Our starting design is a nanobody modelled against a largely helical face of its target, a response regulatory domain-containing protein from Hyphomicrobiales. Every structure and binding outcome here is computed, and none is measured.

The target: MAGANGKILIVEDDALIAMLLEDMLSELSYEVAGVAAGLEEALTLADSVVFDAAILDVSLAGRSSLPVAKLLDEKGKPYIFATGYGSLPDGMEESGKHVLGKPYQLHELETALAGLRINS

The starting nanobody: EVKLVESGGGLVQPGGSLRLSCAASGGSSRRSVIGWYRQTPGKQRDLVADISSNGRTNYGDSVKGRFTISRDNTKNTVYLQMNSLKPEDTAVYYCARTILIRDGDYAEFYVYWGQGTQVTVSS

Folding the sequences together gives this model.
Amino acid sequence: MAGANGKILIVEDDALIAMLLEDMLSELSYEVAGVAAGLEEALTLADSVVFDAAILDVSLAGRSSLPVAKLLDEKGKPYIFATGYGSLPDGMEESGKHVLGKPYQLHELETALAGLRINS
Amino acid sequence: EVKLVESGGGLVQPGGSLRLSCAASGGSSRRSVIGWYRQTPGKQRDLVADISSNGRTNYGDSVKGRFTISRDNTKNTVYLQMNSLKPEDTAVYYCARTILIRDGDYAEFYVYWGQGTQVTVSS
């Protein structure tokens, strides 16, 4: 199994960004637990699939991903917000949240994922 | 060299159906997203639908429920089934393949376009 470092749920509506994330996760020896492109799919997968952490786009086709973040908090699952803004939008202002700016670099993703301490 | 050949365009009445094919040849085994875009004169190309190498699909809002994108990996071909066609679907339809090339910490996307196929929906 190539996912020695954990299973990651990707929540991203842009097919190219999702492809980039899948490629980077594979290089870093993570397994992709699933890919959700919309809010409803994300809520369904977050509730039904086995995963260790998530990478969560701030916006899904113009809708806030805040409901997904709230569900992950309830389940005690760590996650990284992926944003093009450099900061979290309104309603997602939590200290200690991991934020990854688009576009992604491999070492930035590696550092952010290591900070989640999935296998500690 | 990556080549994309579209086919299946033509003239059809409103409410009709067409199936577009995009045959990909050449290139590498890199991860890719293959999509259909359409363009009317004087406008930018708009995404119609795309499909990832693992089969995940995405659709433009105006075609959801009417169009279906699918992939036959054995023939290296992507299809766009277009049902319930409307006059506003009239456009040149382009197939595009986007590949990711990684050089260490950085990645770049490269897009390869087909030559396009005309779809005309009119009485």

Numbering runs sequentially along each chain, without an antibody scheme. Binder V33, T98, L100 and F109 cover a nonpolar patch of target A15, L16, M19 and L20. Beside it, binder R31 and R102 form salt bridges with target E22 and D23, while binder D105 hydrogen-bonds to a target loop.

We begin with I99->L and R102->F, a variant predicted to bind far less avidly than the starting design, our incumbent. Binder I99 only grazes target M19, whereas R102 pairs with target D23 and rests against M24. Phenylalanine cannot supply that charge, a plausible cause, though no reliable pose emerges.

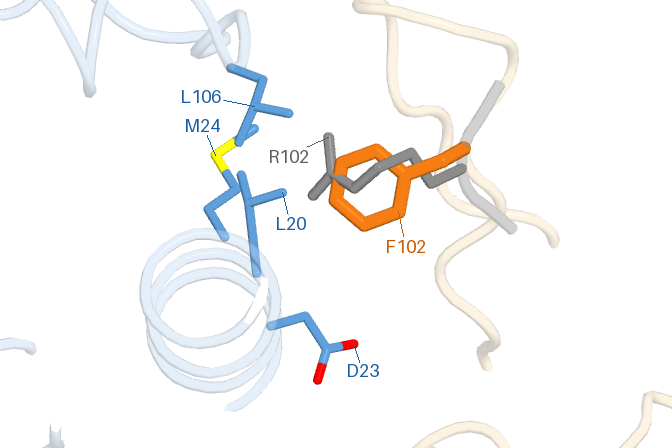
R102->F beside target L20, D23, M24 and L106, with the old side chain gray, the new one orange and target residues blue. Each close-up shows one of several predicted models, with close polar atoms joined by dashes; the discussion ignores those that don't recur across predictions.

With V33->Q and Y106->A in place, the target is predicted to be engaged far worse than by the incumbent. Binder V33 nestles against target A15, L16 and M19, while binder Y106 has no steady partner. The new contacts are uncertain, but a longer, polar glutamine probably suits that greasy patch poorly.

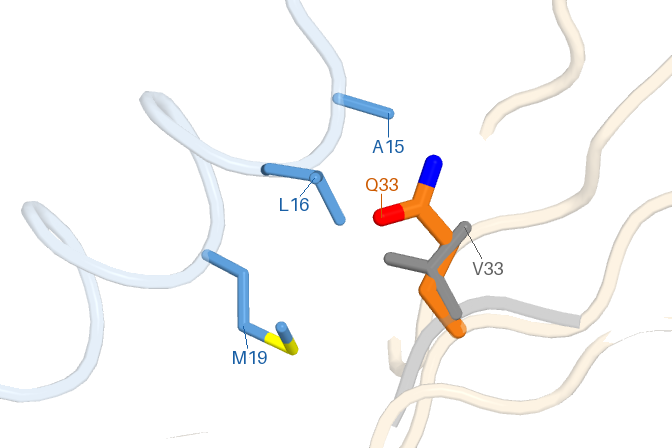
V33->Q overlaid on the earlier pose, with target A15, L16 and M19.

Once R31->I and Y110->N are introduced, the modelled interaction weakens sharply. Binder R31 lies along target M19, E22 and D23, whereas binder Y110 makes no lasting contact. The variant cannot be placed confidently, but isoleucine may lack the reach and charge this acidic edge needs.

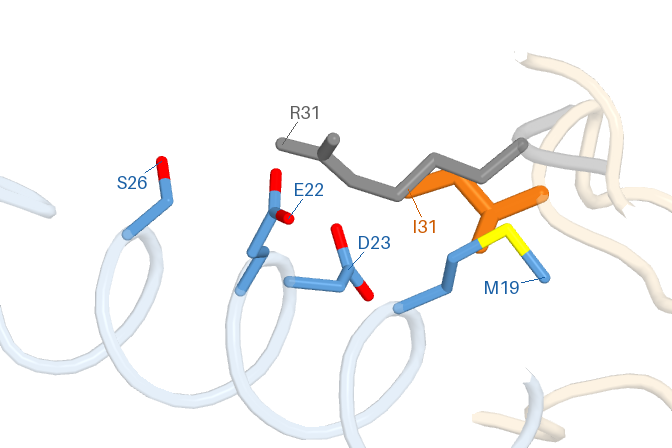
R31->I near target M19, E22, D23 and S26.

Compared with the incumbent, the binder carrying Y106->S and F109->A shows a loss of predicted affinity. The ring of binder F109 covers target L16 and M19, and alanine would presumably leave them exposed. The pose is unresolved, and the serine may contribute too.

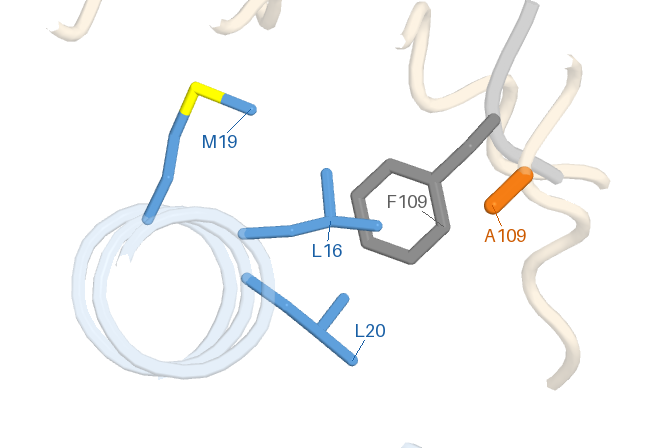
F109->A with target L16, M19 and L20.

In the next trial, T98->A and R102->K seem to strongly disfavor formation of the modelled complex. Binder T98 touches target L16, and alanine offers less surface. Lysine keeps the charge of binder R102 but lacks its flat, hydrogen-bonding guanidinium group. With no dependable pose, either replacement could be responsible.

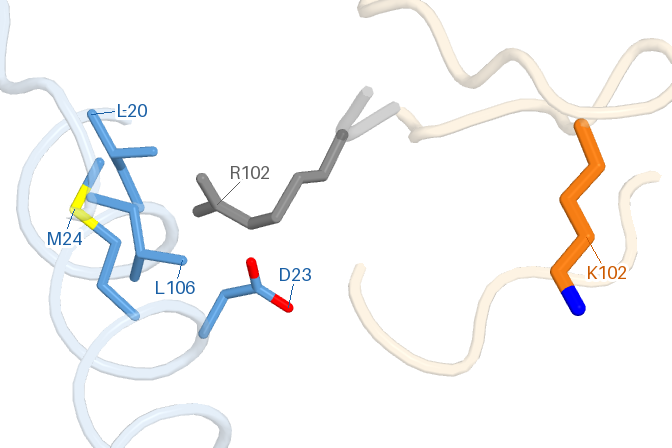
R102->K overlaid on the earlier pose, with target L20, D23, M24 and L106.

The model suggests that S28->G and R31->K leave affinity about where it was. Binder position 28 has no steady contact either way. K31 still leans on target M19 but gives up E22 and D23, and binder R56 loses target A37. That particular salt bridge to E22 therefore looks dispensable, at least with a long, positive side chain present. The incumbent stays.

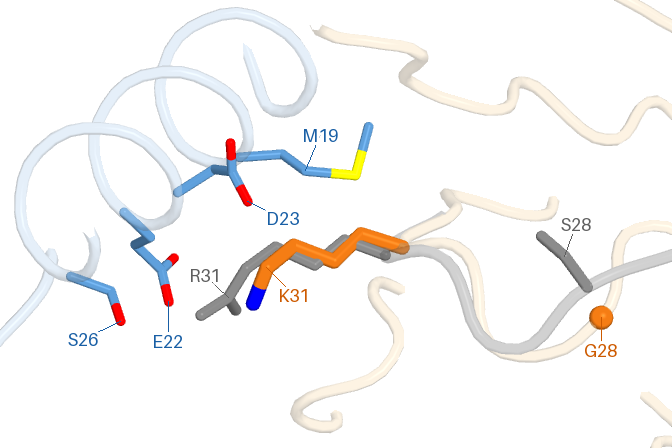
R31->K and S28->G, with target M19, E22, D23 and S26.

The variant with R102->S and D105->A is expected to bind much less avidly than the incumbent. Binder D105 hydrogen-bonds to target H107 and to the backbone of L106 and H107. Alanine's side chain cannot do that, nor can serine form a salt bridge with target D23. No clear pose emerges, and both losses may matter.

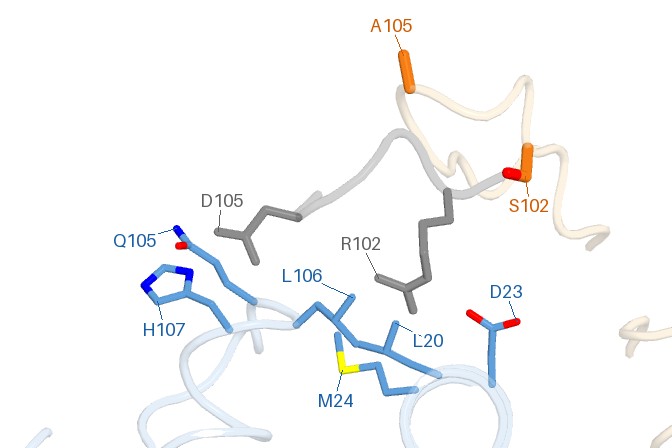
D105->A and R102->S overlaid on the earlier pose, with target L20, D23, M24, Q105, L106 and H107.

With N58->G and R102->K in place, predicted engagement is far worse than the incumbent's. Binder N58 merely brushes target D13, and the new contacts are unresolved. Lysine at 102 now fares badly with two different companions, suggesting that charge alone cannot replace arginine there.

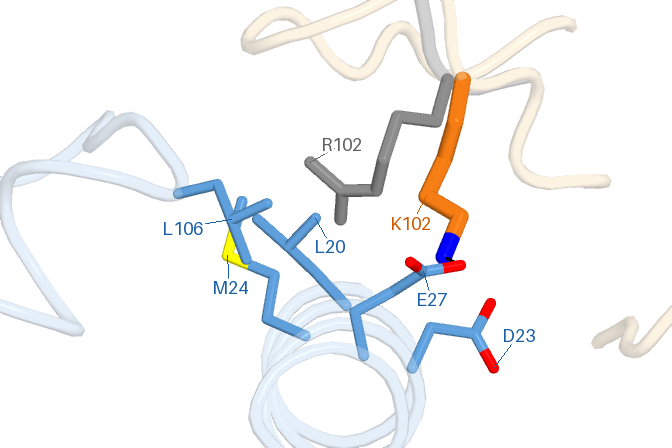
R102->K among target L20, D23, M24, E27 and L106.

Once R102->L and F109->W are introduced, the computed interaction weakens. Leucine forfeits the pairing with target D23, and tryptophan may be too bulky where phenylalanine meets target L16 and M19. We have no trustworthy pose to check either idea.

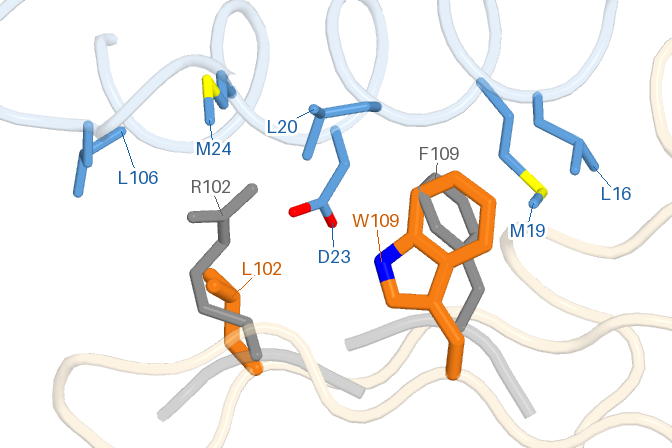
F109->W and R102->L overlaid on the earlier pose, with target L16, M19, L20, D23, M24 and L106.

Against the incumbent, the binder carrying R31->F and D105->N shows a large loss of predicted affinity. Phenylalanine removes a positive charge beside target E22 and D23. Asparagine keeps aspartate's size but should accept hydrogen bonds from the target backbone less strongly. Placement is uncertain, and both remain suspects.

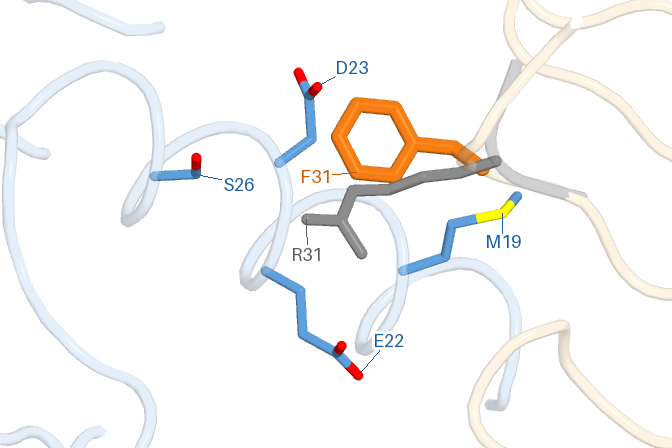
R31->F overlaid on the earlier pose, with target M19, E22, D23 and S26.

Relative to the incumbent, L100->V and D105->P are predicted to heavily disfavor complex formation. Binder L100 reaches target M19, L20 and D23, where valine may fall short. Proline removes the carboxylate at binder position 105 and could distort its loop, though the model settles on no arrangement.

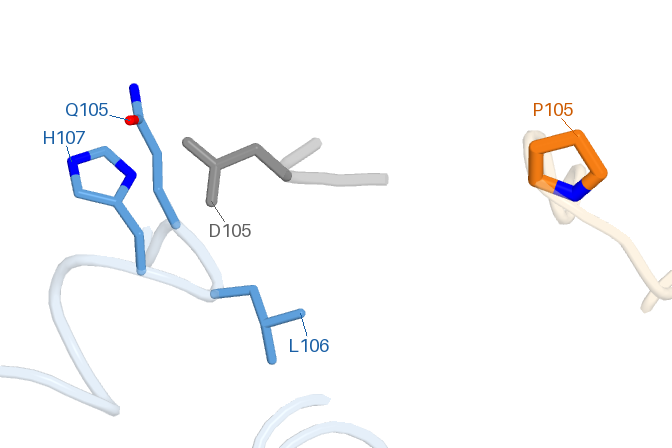
D105->P overlaid on the earlier pose, with target Q105, L106 and H107.

The model suggests that T98->V and Y106->L leave affinity far lower than before. Valine resembles threonine in shape and might be expected to suit target L16, while binder Y106 has no steady contact to lose. The variant has no convincing pose, and the contacts do not explain this result.

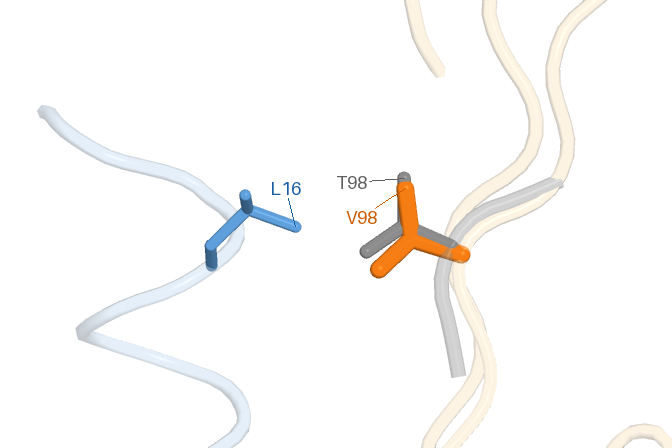
T98->V overlaid on the earlier pose, with target L16.

The variant with S32->F and V111->T is predicted to bind more avidly than the incumbent. Binder position 32 only skims target M19 before and after, and binder position 111 has no regular partner, so direct contacts offer no explanation. Both replacements go forward in the new incumbent.

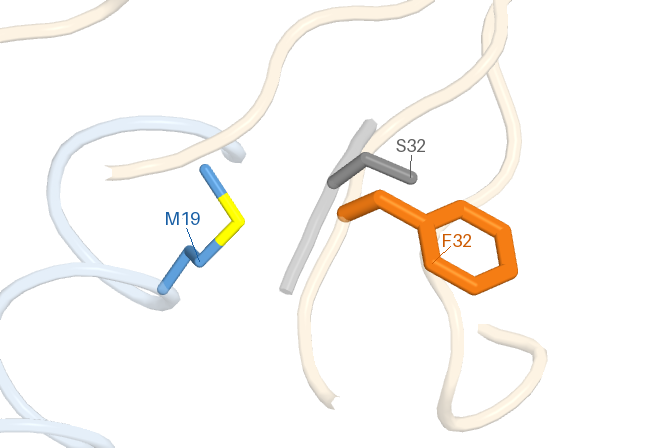
S32->F beside target M19.

With R31->L and D105->T added, the target is predicted to be engaged far worse than by this incumbent. There, binder R31 pairs with target D23, and binder D105 holds target L106 and H107 through hydrogen bonds. Removing both charges plausibly undermines these anchors, although the new geometry is unclear. Neither replacement is kept.

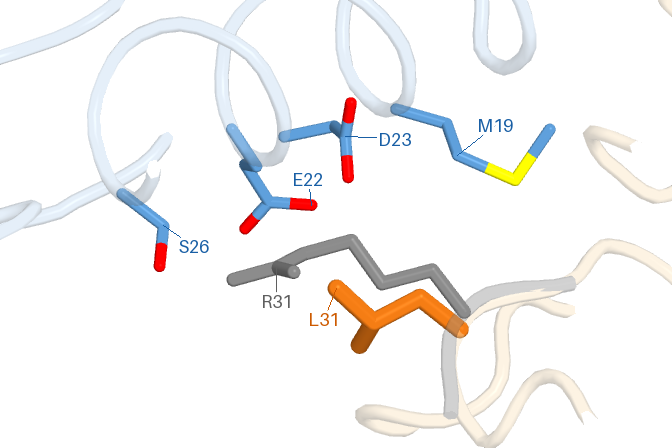
R31->L overlaid on the earlier pose, with target M19, E22, D23 and S26.

Once S53->D and Y110->N are introduced, the modelled interaction strengthens greatly, and both are kept. Neither position steadily touches the target, before or after. Elsewhere, binder L100 gains packing against target M19, and binder R102 against target L20 and D23. Meanwhile, binder R31 and Y106 stop packing against target E22 and Q105, respectively, and binder D105 loses a backbone-to-backbone bond with target L106. The benefit may come indirectly, from loops settling differently. Y110->N also accompanied R31->I, so isoleucine now looks the likelier cause of that earlier loss.

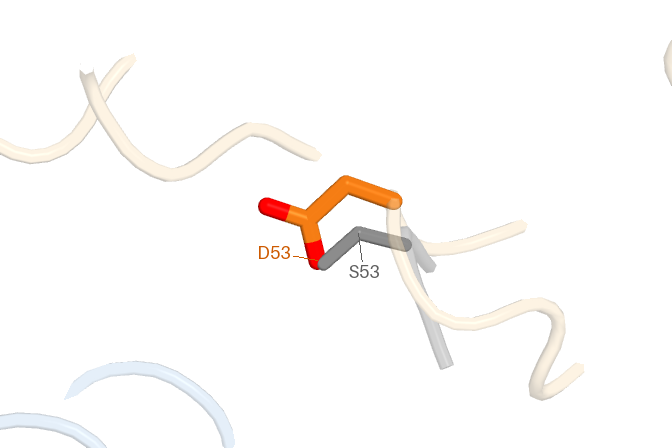
S53->D, with no target residue close enough to be drawn.

The best design overall carries S32->F, S53->D, Y110->N and V111->T. It is predicted to bind far better than the start, with a confidently modelled interface.

Its sequence: EVKLVESGGGLVQPGGSLRLSCAASGGSSRRFVIGWYRQTPGKQRDLVADISDNGRTNYGDSVKGRFTISRDNTKNTVYLQMNSLKPEDTAVYYCARTILIRDGDYAEFNTYWGQGTQVTVSS

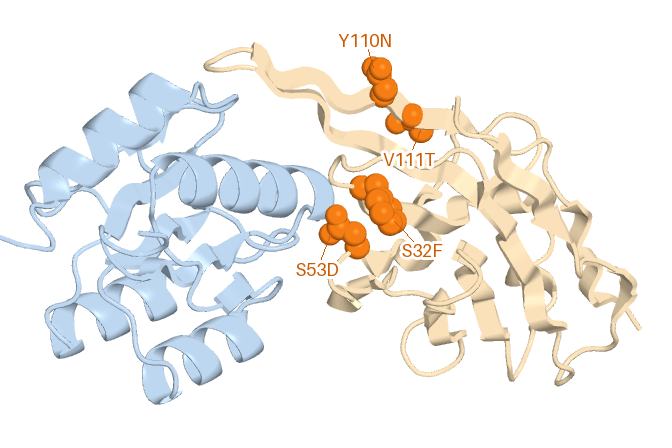
The final complex, with the target pale blue, the binder pale orange and side chains that differ from the start as orange spheres.

So what does this target want? The predictions favor covering its A15, L16, M19 and L20 with the binder's compact V33 and T98, longer aliphatic L100 and aromatic F109. They favor arginine at binder position 102, now bridging target D23 and E27, a long positive side chain at binder position 31, and aspartate at binder position 105 against the target loop. Binder N54 adds a hydrogen bond to target E22, and binder R56 rests on target V35.

Replacements always come in pairs here, so individual roles remain inferences. Still, the predictions argue against neutralizing binder positions 31, 102 and 105, substituting lysine at 102, or reshaping the nonpolar contacts, and every variant replacing binder Y106 also fares worse. They favor preserving this core and varying positions around it, where both successful pairs lie.